A binder for this PilZ domain-containing protein from Gammaproteobacteria has to cover a chemically mixed surface. Strands present aromatic and aliphatic side chains among polar ones, with charged loops and a helix at their borders. The problem is to bury the nonpolar patches while finding partners for the polar groups that lose water in the process.

The target sequence is MTHNCSKEHDRELERHIINGDVDVYDSLRDMYVGRLVNIHTQGLMVMGDLSLEEDRLYTLDLHLPEPVNDQMVIHLGVDCLWTREADLAGKYWIGFSIIDASSQALQSIQALVERLGESY

The starting design, a 93-residue helical minibinder, is SNRELREELMDLFEEFLAAQGAEEDEREEFADLMEKLLDMIERGEIRSERELEREVEEEFDELAEEFEDEDEEVVDQIKFVMMNLLFQFLANQ

Structure prediction before any mutation:
């Protein structure tokens, strides 16, 4: 039986993540970065357990809980614009600019954004 | 509905502002600007990403000058978050 504290933590995390359960990885290091908070074709925000280096390029894999355009992963080249420690200790907001994305990746981002609107 | 999406975007934005340590009057000013821009998008007064970028830059820069004590990086982060959330709203119109 799961503990009640776990459920309260999960609910607060859900408020910070509009696009659901999308996990974000640094594909070159195979390292977990965090949970997707928000995405658009020009940029994205992630909440994670580590601070990244600002003004540095990263390659990200976004792991989707359900297929979008028959893809389970979106691959992006990004610039880490900023990091900021969140109110939740040990967590960081991370802002990225999207600088390299295939046309398929951009279409998948558009579909994710539209799926949010359909849910509301 | 647009109302539910607006509420979620506003909640996220206000939580970000609180995490930055912004004072209540600063939070209210940035939140009021966000609401104004959401209204303009909903009414069709902002119809493209280019128009949105222009409006955010103009309105945000004027508002940010009122808070001269703020770190420039903090102000830039708030603008990034506002812009990103507004893009998401625009895409769903």
């Amino acid at each position: 039986m799961t503990h009640n504290c776990s459920k309260e933590h999960d609910r607060e995390l859900e408020r910070h993540i509009i696009n659901g359960d999308v996990d974000v990885y640094d594909s070159l290091r195979d390292m977990y970065v965090g949970r997707l908070v928000n995405i658009h074709t020009q940029g994205l925000m992630v909440m994670g357990d580590l601070s990244l280096e600002e003004d540095r390029l990263y390659t990200l894999d976004l792991h989707l809980p359900e297929p979008v355009n028959d893809q389970m992963v979106i691959h992006l080249g990004v610039d880490c614009l900023w990091t900021r420690e969140a109110d939740l200790a040990g967590k960081y907001w991370i802002g990225f600019s999207i600088i390299d994305a295939s046309s398929q990746a951009l279409q998948s981002i558009q579909a994710l954004v539209e799926r949010l609107g359909e849910s509301y | 509905s647009n109302r539910e999406l607006r509420e979620e975007l506003m909640d996220l934005f206000e939580e970000f502002l609180a995490a930055q340590g912004a004072e209540e009057d600063e939070r209210e000013e940035f939140a009021d600007l966000m609401e104004k821009l959401l209204d303009m998008i909903e009414r069709g007064e902002i119809r493209s990403e280019r128009e949105l970028e222009r409006e955010v830059e103009e309105e945000f820069d004027e508002l940010a000058e009122e808070f001269e004590d703020e770190d420039e990086e903090v102000v830039d982060q708030i603008k990034f978050v506002m812009m990103n959330l507004l893009f998401q709203f625009l895409a769903n119109q």

All structures and mutational effects described here are inferred by computation, and none has been measured.

At the outset, the binder's first helix runs past target Tyr120, Ile18, Val37 and Trp93, while its fourth helix crosses the strands bearing Asn38, Met45 and Trp82. Each variant is made from the running best and compared with it.

In essence, E15D+F80Y reduces predicted binding. Binder Glu15 originally hydrogen-bonds to target His16, and binder Phe80 rests against target Met45, Leu81, Trp82, Gly95 and Phe96. The variant cannot be placed reliably, so its contacts are unknown. A shorter acid might fall short of the histidine, or a hydroxyl might be unwelcome in the nonpolar patch, but the two effects cannot be separated.

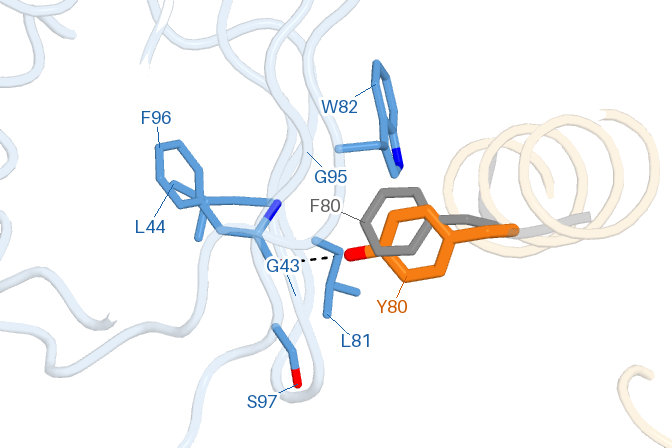
Binder F80Y near target Leu81, Trp82, Gly95 and Phe96, with the old side chain gray, the new one orange and target residues blue. Throughout, dashed lines are the polar contacts of just the one model drawn; the text follows the consensus of the predictions, so the two can differ.

For L12M+A19L, predicted binding is much lower. Binder Leu12 sits among target His16, Ile18, Val37 and Trp93, whereas binder Ala19 only grazes Glu85, Asp87 and Trp93. Again no dependable arrangement emerges. Leucine may be ill suited to that acidic edge, although the flexible methionine could equally be responsible.

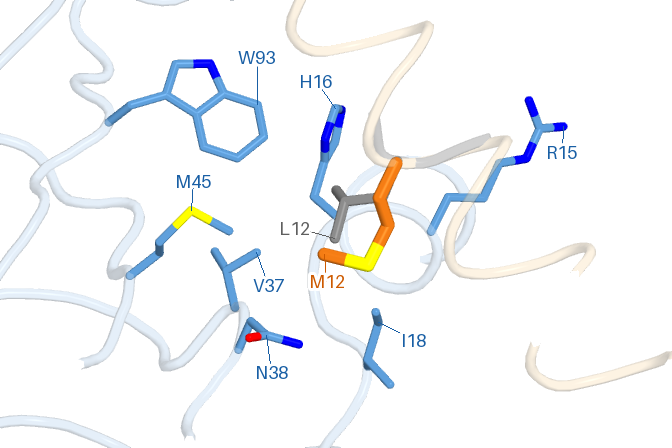
Binder L12M, overlaid on the earlier design's pose, near target His16, Ile18, Val37 and Trp93.

When E8R is applied, association with the target should weaken. Glu8, in the binder's first helix, lies against target Ile18 and Tyr120. Arginine reverses the charge and lengthens the side chain, but the resulting complex is too uncertain to show which matters.

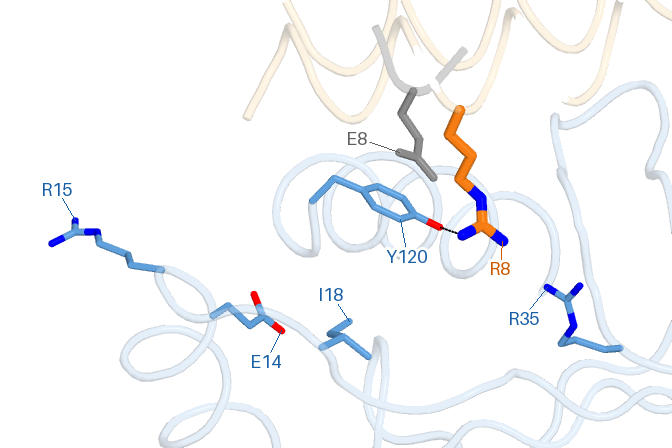
Binder E8R near target Arg15, Ile18 and Tyr120.

The computed effect of E53R is a large loss of binding. Glu53, in the binder's third helix, only brushes target Gln42, and the variant has no well-defined position on the target. So marginal a contact does not explain the size of the loss.

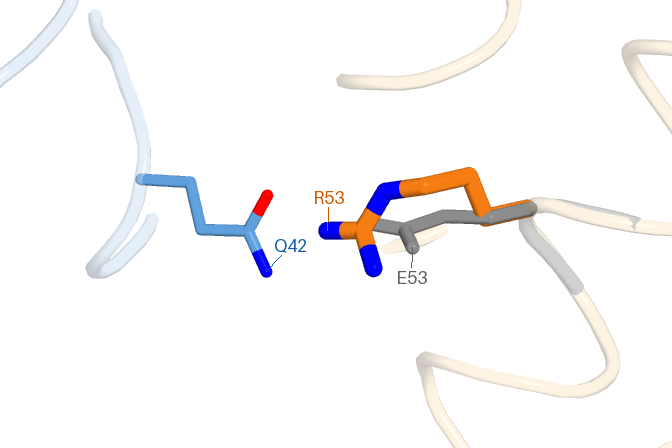
Binder E53R, overlaid on the earlier design's pose, near target Gln42.

For F87L, modelled binding is lower. Phe87, in the binder's fourth helix, leans on target His40 and Gln42. The placement of the leucine variant is unresolved, but a flat ring plausibly covers these planar groups better than a smaller, branched side chain.

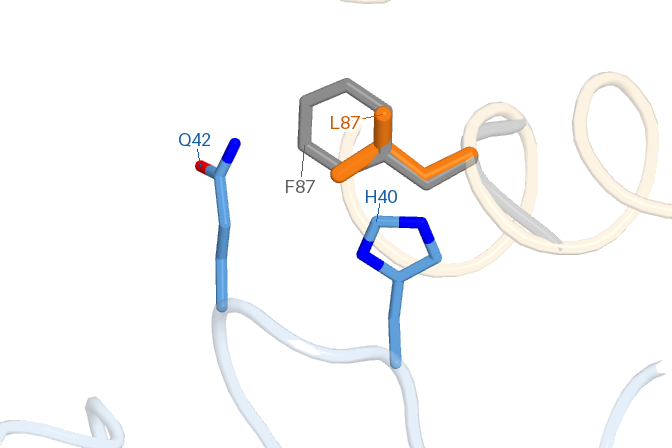
Binder F87L, overlaid on the earlier design's pose, near target His40 and Gln42.

With F80Y+Q88V, binding should weaken sharply. Besides adding a hydroxyl to binder Phe80, this pair removes the amide by which binder Gln88 hydrogen-bonds to target Asn38. Valine cannot replace that bond, although without a credible complex its share of the loss is uncertain. The starting design remains the running best.

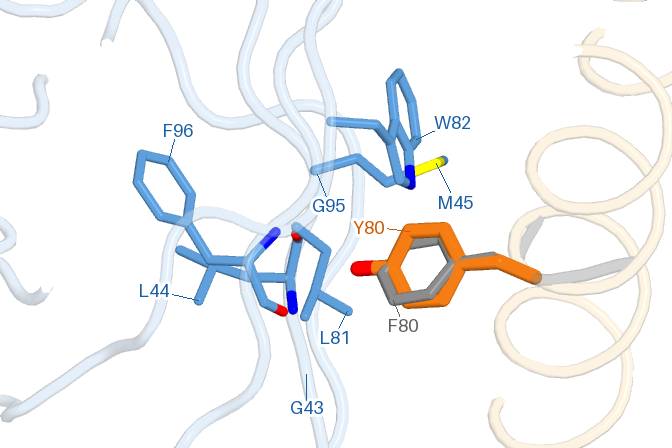
Binder F80Y, overlaid on the earlier design's pose, near target Met45, Leu81, Trp82 and Phe96.

What E8H+E73K does is boost predicted binding. In the binder's fourth helix, Glu73 lies close to the like charge of target Glu54, and Lys73 turns that repulsion into a salt bridge. Binder His8 gives up the glutamate's contact with target Ile18 but hydrogen-bonds to Tyr120 while resting against it. Either change could outweigh the contacts that binder Leu12 and Glu15 lose with target His16. Both mutations enter the running best.

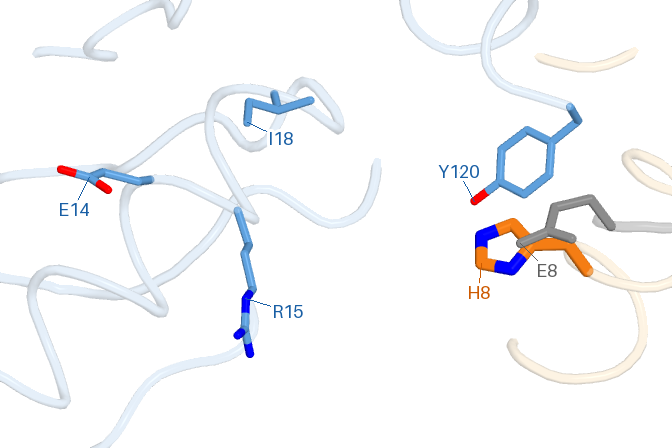
Binder E8H near target Ile18 and Tyr120.

For A19D, predicted binding is much higher. Binder Ala19 scarcely reaches the target, whereas Asp19 settles against target Ala86, Asp87 and Trp93, hydrogen-bonding to the Asp87 backbone and to Trp93. A carboxylate is a good acceptor for backbone and indole NH groups, and these bonds apparently more than repay the proximity of Asp87's negative charge. The mutation is retained.

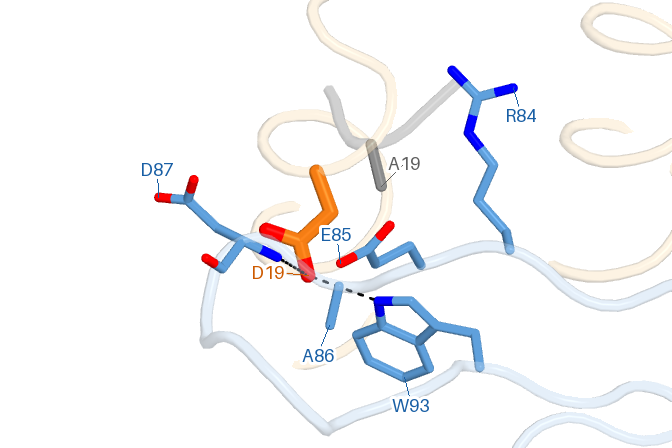
Binder A19D near target Ala86, Asp87 and Trp93.

When D19N is then applied, the interaction should weaken. Binder Asn19 still touches target Ala86 and Asp87 and removes the charge repulsion, but it loses both hydrogen bonds and the packing against Trp93. Since the side chains are nearly the same size, the comparison suggests that the carboxylate's ability to accept bonds is what counts. Asp19 stays.

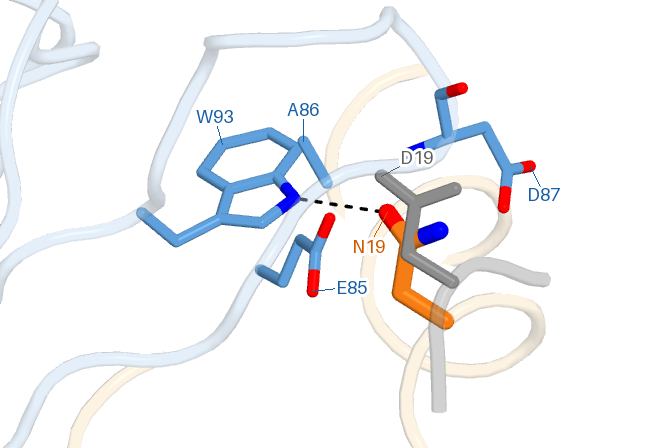
Binder D19N near target Ala86, Asp87 and Trp93.

F16D greatly reduces predicted binding. Phe16, in the binder's first helix, contacts target Trp82 and Trp93, and aspartate trades this aromatic packing for a salt bridge with target Arg84. Binder Gln20 also loses its hydrogen bond to Arg84, and binder Asp19 its bond to the target backbone. An ion pair seems poor compensation for uncovering the tryptophans.

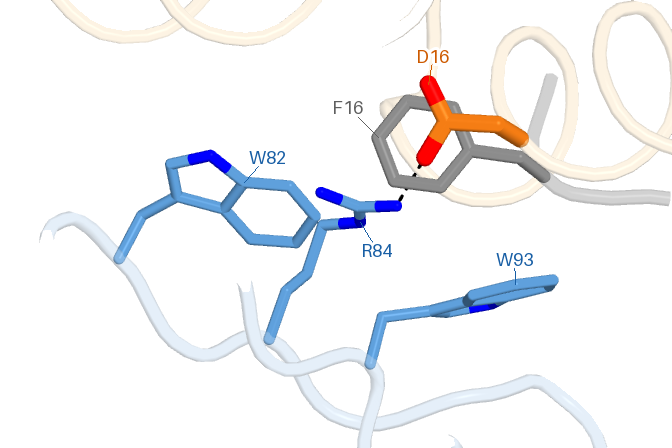
Binder F16D near target Trp82, Arg84 and Trp93.

For H8N, computed binding is lower. Binder Asn8 touches and hydrogen-bonds to target Tyr120, while His8 holds no consistent contact in this comparison, despite its earlier bond. The contacts therefore do not account for the result, and histidine is kept.

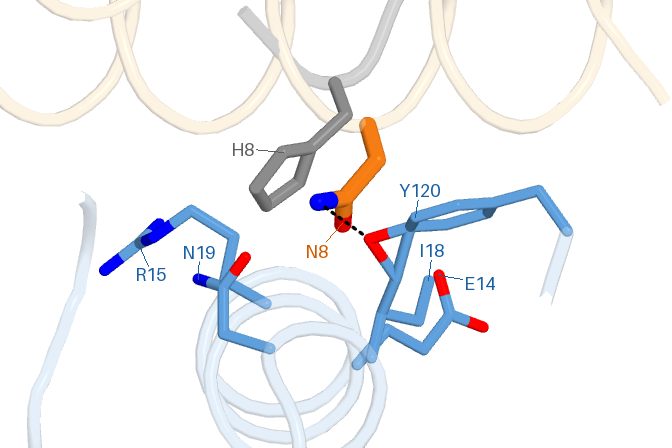
Binder H8N near target Ile18 and Tyr120.

When Q88N is applied, binding should strengthen. The shorter amide in the binder's fourth helix keeps the hydrogen bond to target Asn38, adds one to the Ile39 backbone and touches Leu116. Nearby, binder Asn84 leaves target His40 and gains bonds to Asn38 and the Gly43 backbone, while binder Glu49 bonds to His40. Removing a methylene may let the helix sit more snugly on the strands. Asn88 joins the running best.

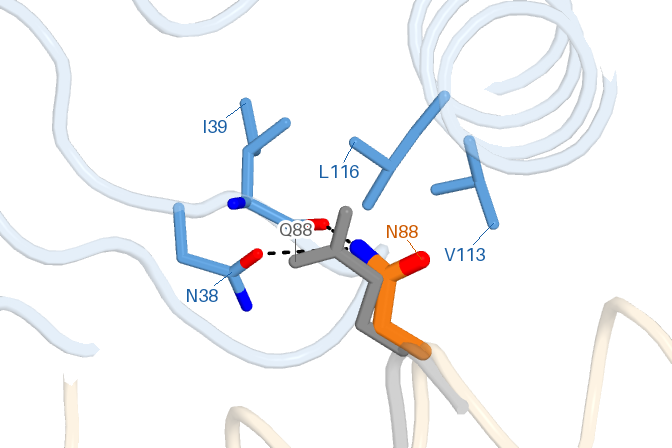
Binder Q88N near target Asn38, Ile39 and Leu116.

The net effect of S1D+V81F is to reduce predicted binding. The binder's first residue bonds to target Tyr120 through the backbone with either side chain. Binder Val81 touches target Met45 and Trp82, whereas Phe81 reaches Val37, Met45 and Trp93, and binder Asn84 loses bonds to Asn38 and Gly43. The larger ring may displace this polar network, though a contribution from Asp1 cannot be excluded.

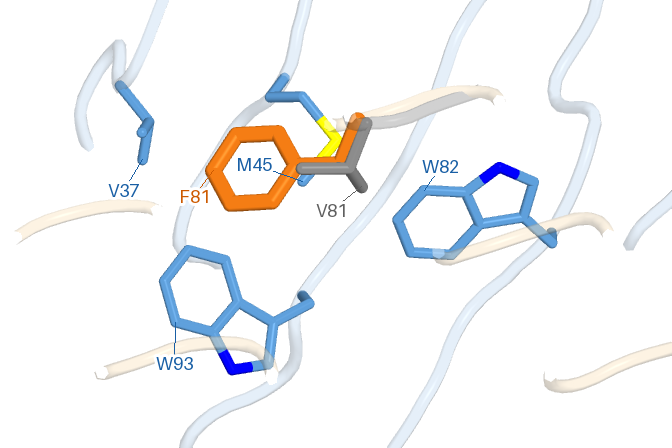
Binder V81F near target Val37, Met45, Trp82 and Trp93.

For F87L+N92H, modelled binding is lower. Binder Leu87 retains target His40 but loses Gln42. Binder His92 preserves the asparagine's bond to the target Val113 backbone and its contact with Gly117, adding packing on Val113. Elsewhere, binder Glu15 and Asp19 gain salt bridges to target Lys91 as Asp19 loosens its side-chain hold on Asp87. F87L is unfavorable alone in the starting design and so is the likelier cause.

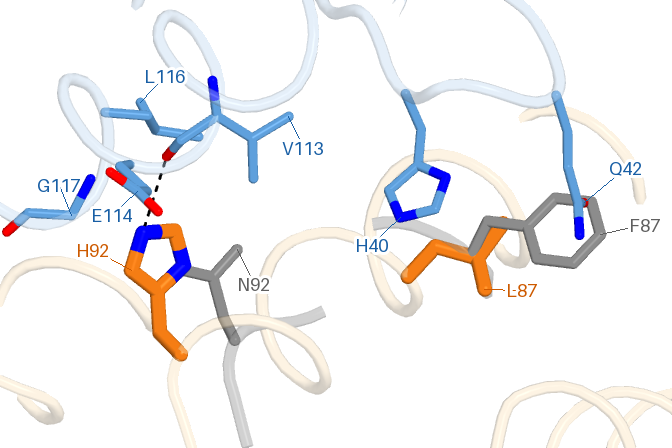
Binder N92H and F87L near target His40, Gln42, Val113 and Gly117.

With F80S, the interaction should weaken greatly. Binder Phe80 covers target Leu81, Trp82, Gly95 and Phe96, while serine only skims the first two. No other contact change accompanies the loss, which supports reading the phenyl ring as a nonpolar anchor.

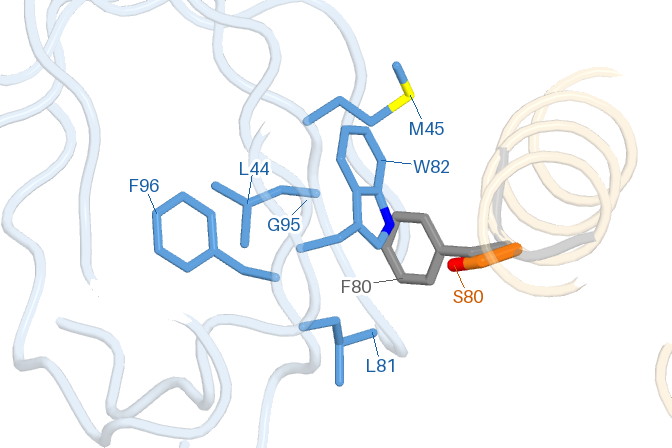
Binder F80S near target Leu81, Trp82, Gly95 and Phe96.

L5Y+E49S cuts predicted binding sharply. Binder Leu5 contacts target Leu116 and Tyr120, and Tyr5 exchanges the former for Gly117. In the binder's third helix, Glu49 hydrogen-bonds to target His40 and Gln42, but the shorter Ser49 keeps no lasting contact. Binder Asn84 also loses bonds to target Asn38 and Gly43. Lost polar reach is a plausible cause, although neither mutation is tested alone.

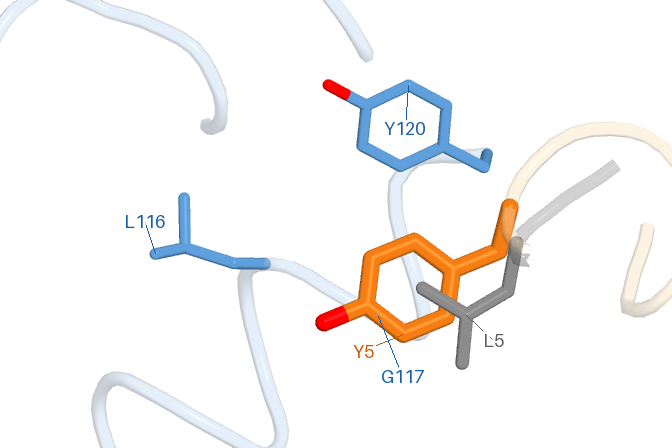
Binder L5Y near target Leu116, Gly117 and Tyr120.

For H8T+G21W, predicted binding is lower. Binder Thr8 touches target Tyr120 without the hydrogen bond that His8 makes here. Binder Gly21, in a loop, just reaches target Arg84, and tryptophan finds no stable partner. New first-helix contacts with target His16 and Trp93 come with losses at Asn38 and Gly117. The missing bond could be responsible, as could the loss of glycine's flexibility.

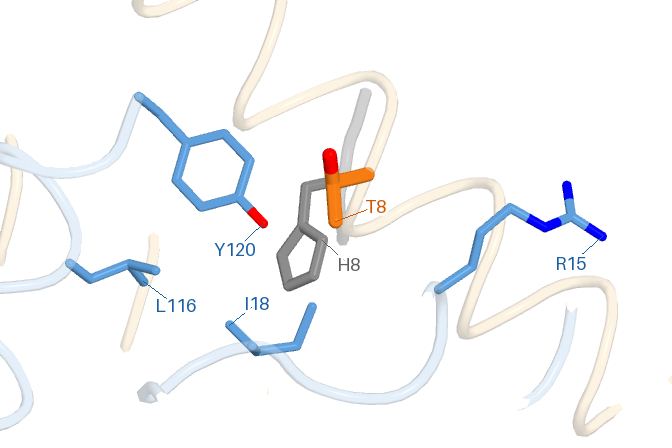
Binder H8T near target Leu116 and Tyr120.

When L12I+Q77I is applied, binding should strengthen. Binder Leu12 now contacts only target Val37, and Ile12 adds Trp93. In the binder's fourth helix, Ile77 keeps the glutamine's contact with target Trp82 and also lies against Arg84. Both mutations extend packing at or beside a tryptophan, a likely source of their joint gain, and both are carried forward.

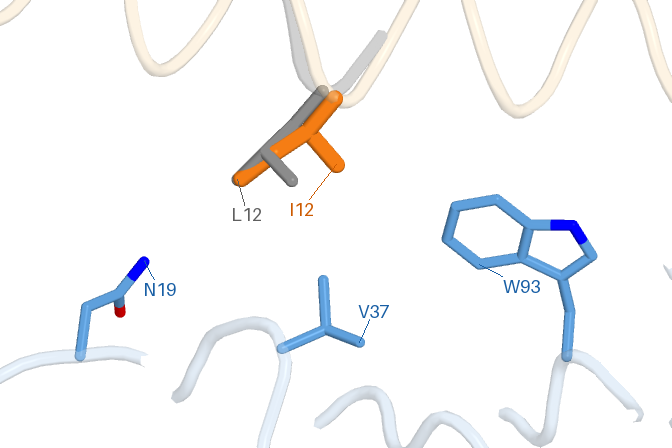
Binder L12I near target Val37 and Trp93.

On balance, E49K+L85F reduces predicted binding. Binder Lys49 leaves the glutamate's partner, target His40, and bonds to Thr41. Binder Phe85 extends the leucine's contact with target Asn38 to Ile18, Val37 and Met45, and the binder's first helix gains contact around Ile18. However, binder Ile12 loses target Val37, Asp19 loses packing on Trp93, and Asn84 loses its bond to Gly43. The new packing appears to come at the expense of established contacts, though neither mutation can be singled out.

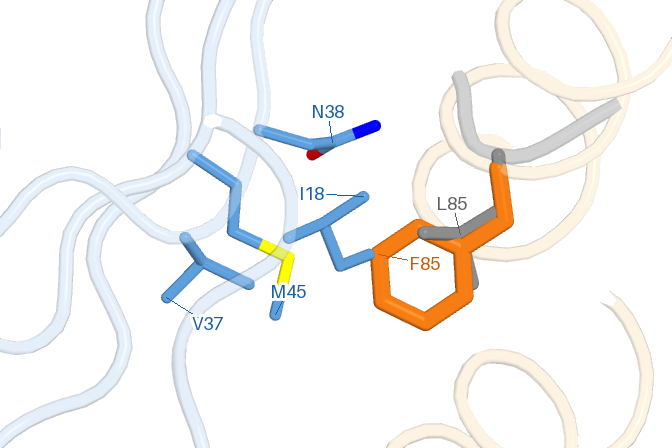
Binder L85F near target Ile18, Val37, Asn38 and Met45.

The best design overall carries E8H+L12I+A19D+E73K+Q77I+Q88N. Its interface is modelled with confidence, and its predicted binding is far better than that of the starting design.

Its sequence is SNRELREHLMDIFEEFLADQGAEEDEREEFADLMEKLLDMIERGEIRSERELEREVEEEFDELAEEFEDEDEKVVDIIKFVMMNLLFNFLANQ

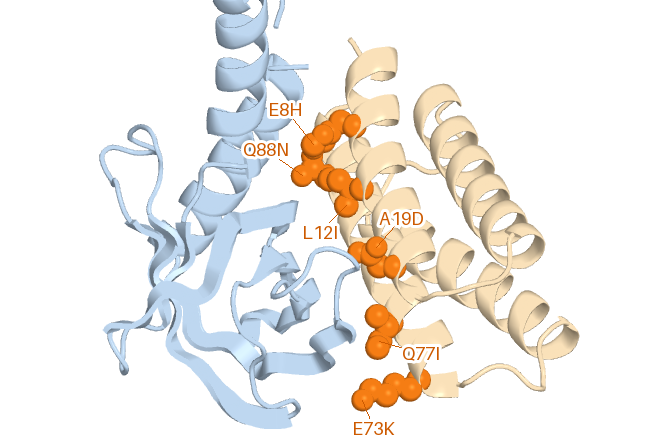
The final complex, with the target pale blue, the binder pale orange and side chains that differ from the start as orange spheres.

The predictions favor a binder that covers the target's Trp82 and Trp93 and the adjoining nonpolar surface. Binder Phe16 and Phe80 carry this core, and small polar replacements at either are very costly. Around them, the preferred design uses moderate aliphatic side chains: isoleucine at binder positions 12 and 77, supported as a pair, and the original Leu5, Val81 and Leu85. Variants with aromatic rings at 5, 81 or 85 fare worse, though each also carries a second mutation.

At the rim, the predictions favor polar groups of the appropriate reach. Binder position 19 calls for aspartate to bond with target Trp93 and the Asp87 backbone, and the asparagines at binder 84 and 88 engage target Asn38 and nearby backbone. Toward target His40 and Gln42, the binder does best keeping Phe87, Glu49 and Glu53. Binder His8 beside target Tyr120 and Lys73 opposite target Glu54 are favored together. The changes to avoid are those that strip aromatic packing, neutralize Asp19, reverse the charge of Glu53, or add bulk at the cost of the hydrogen bonds around binder Asn84.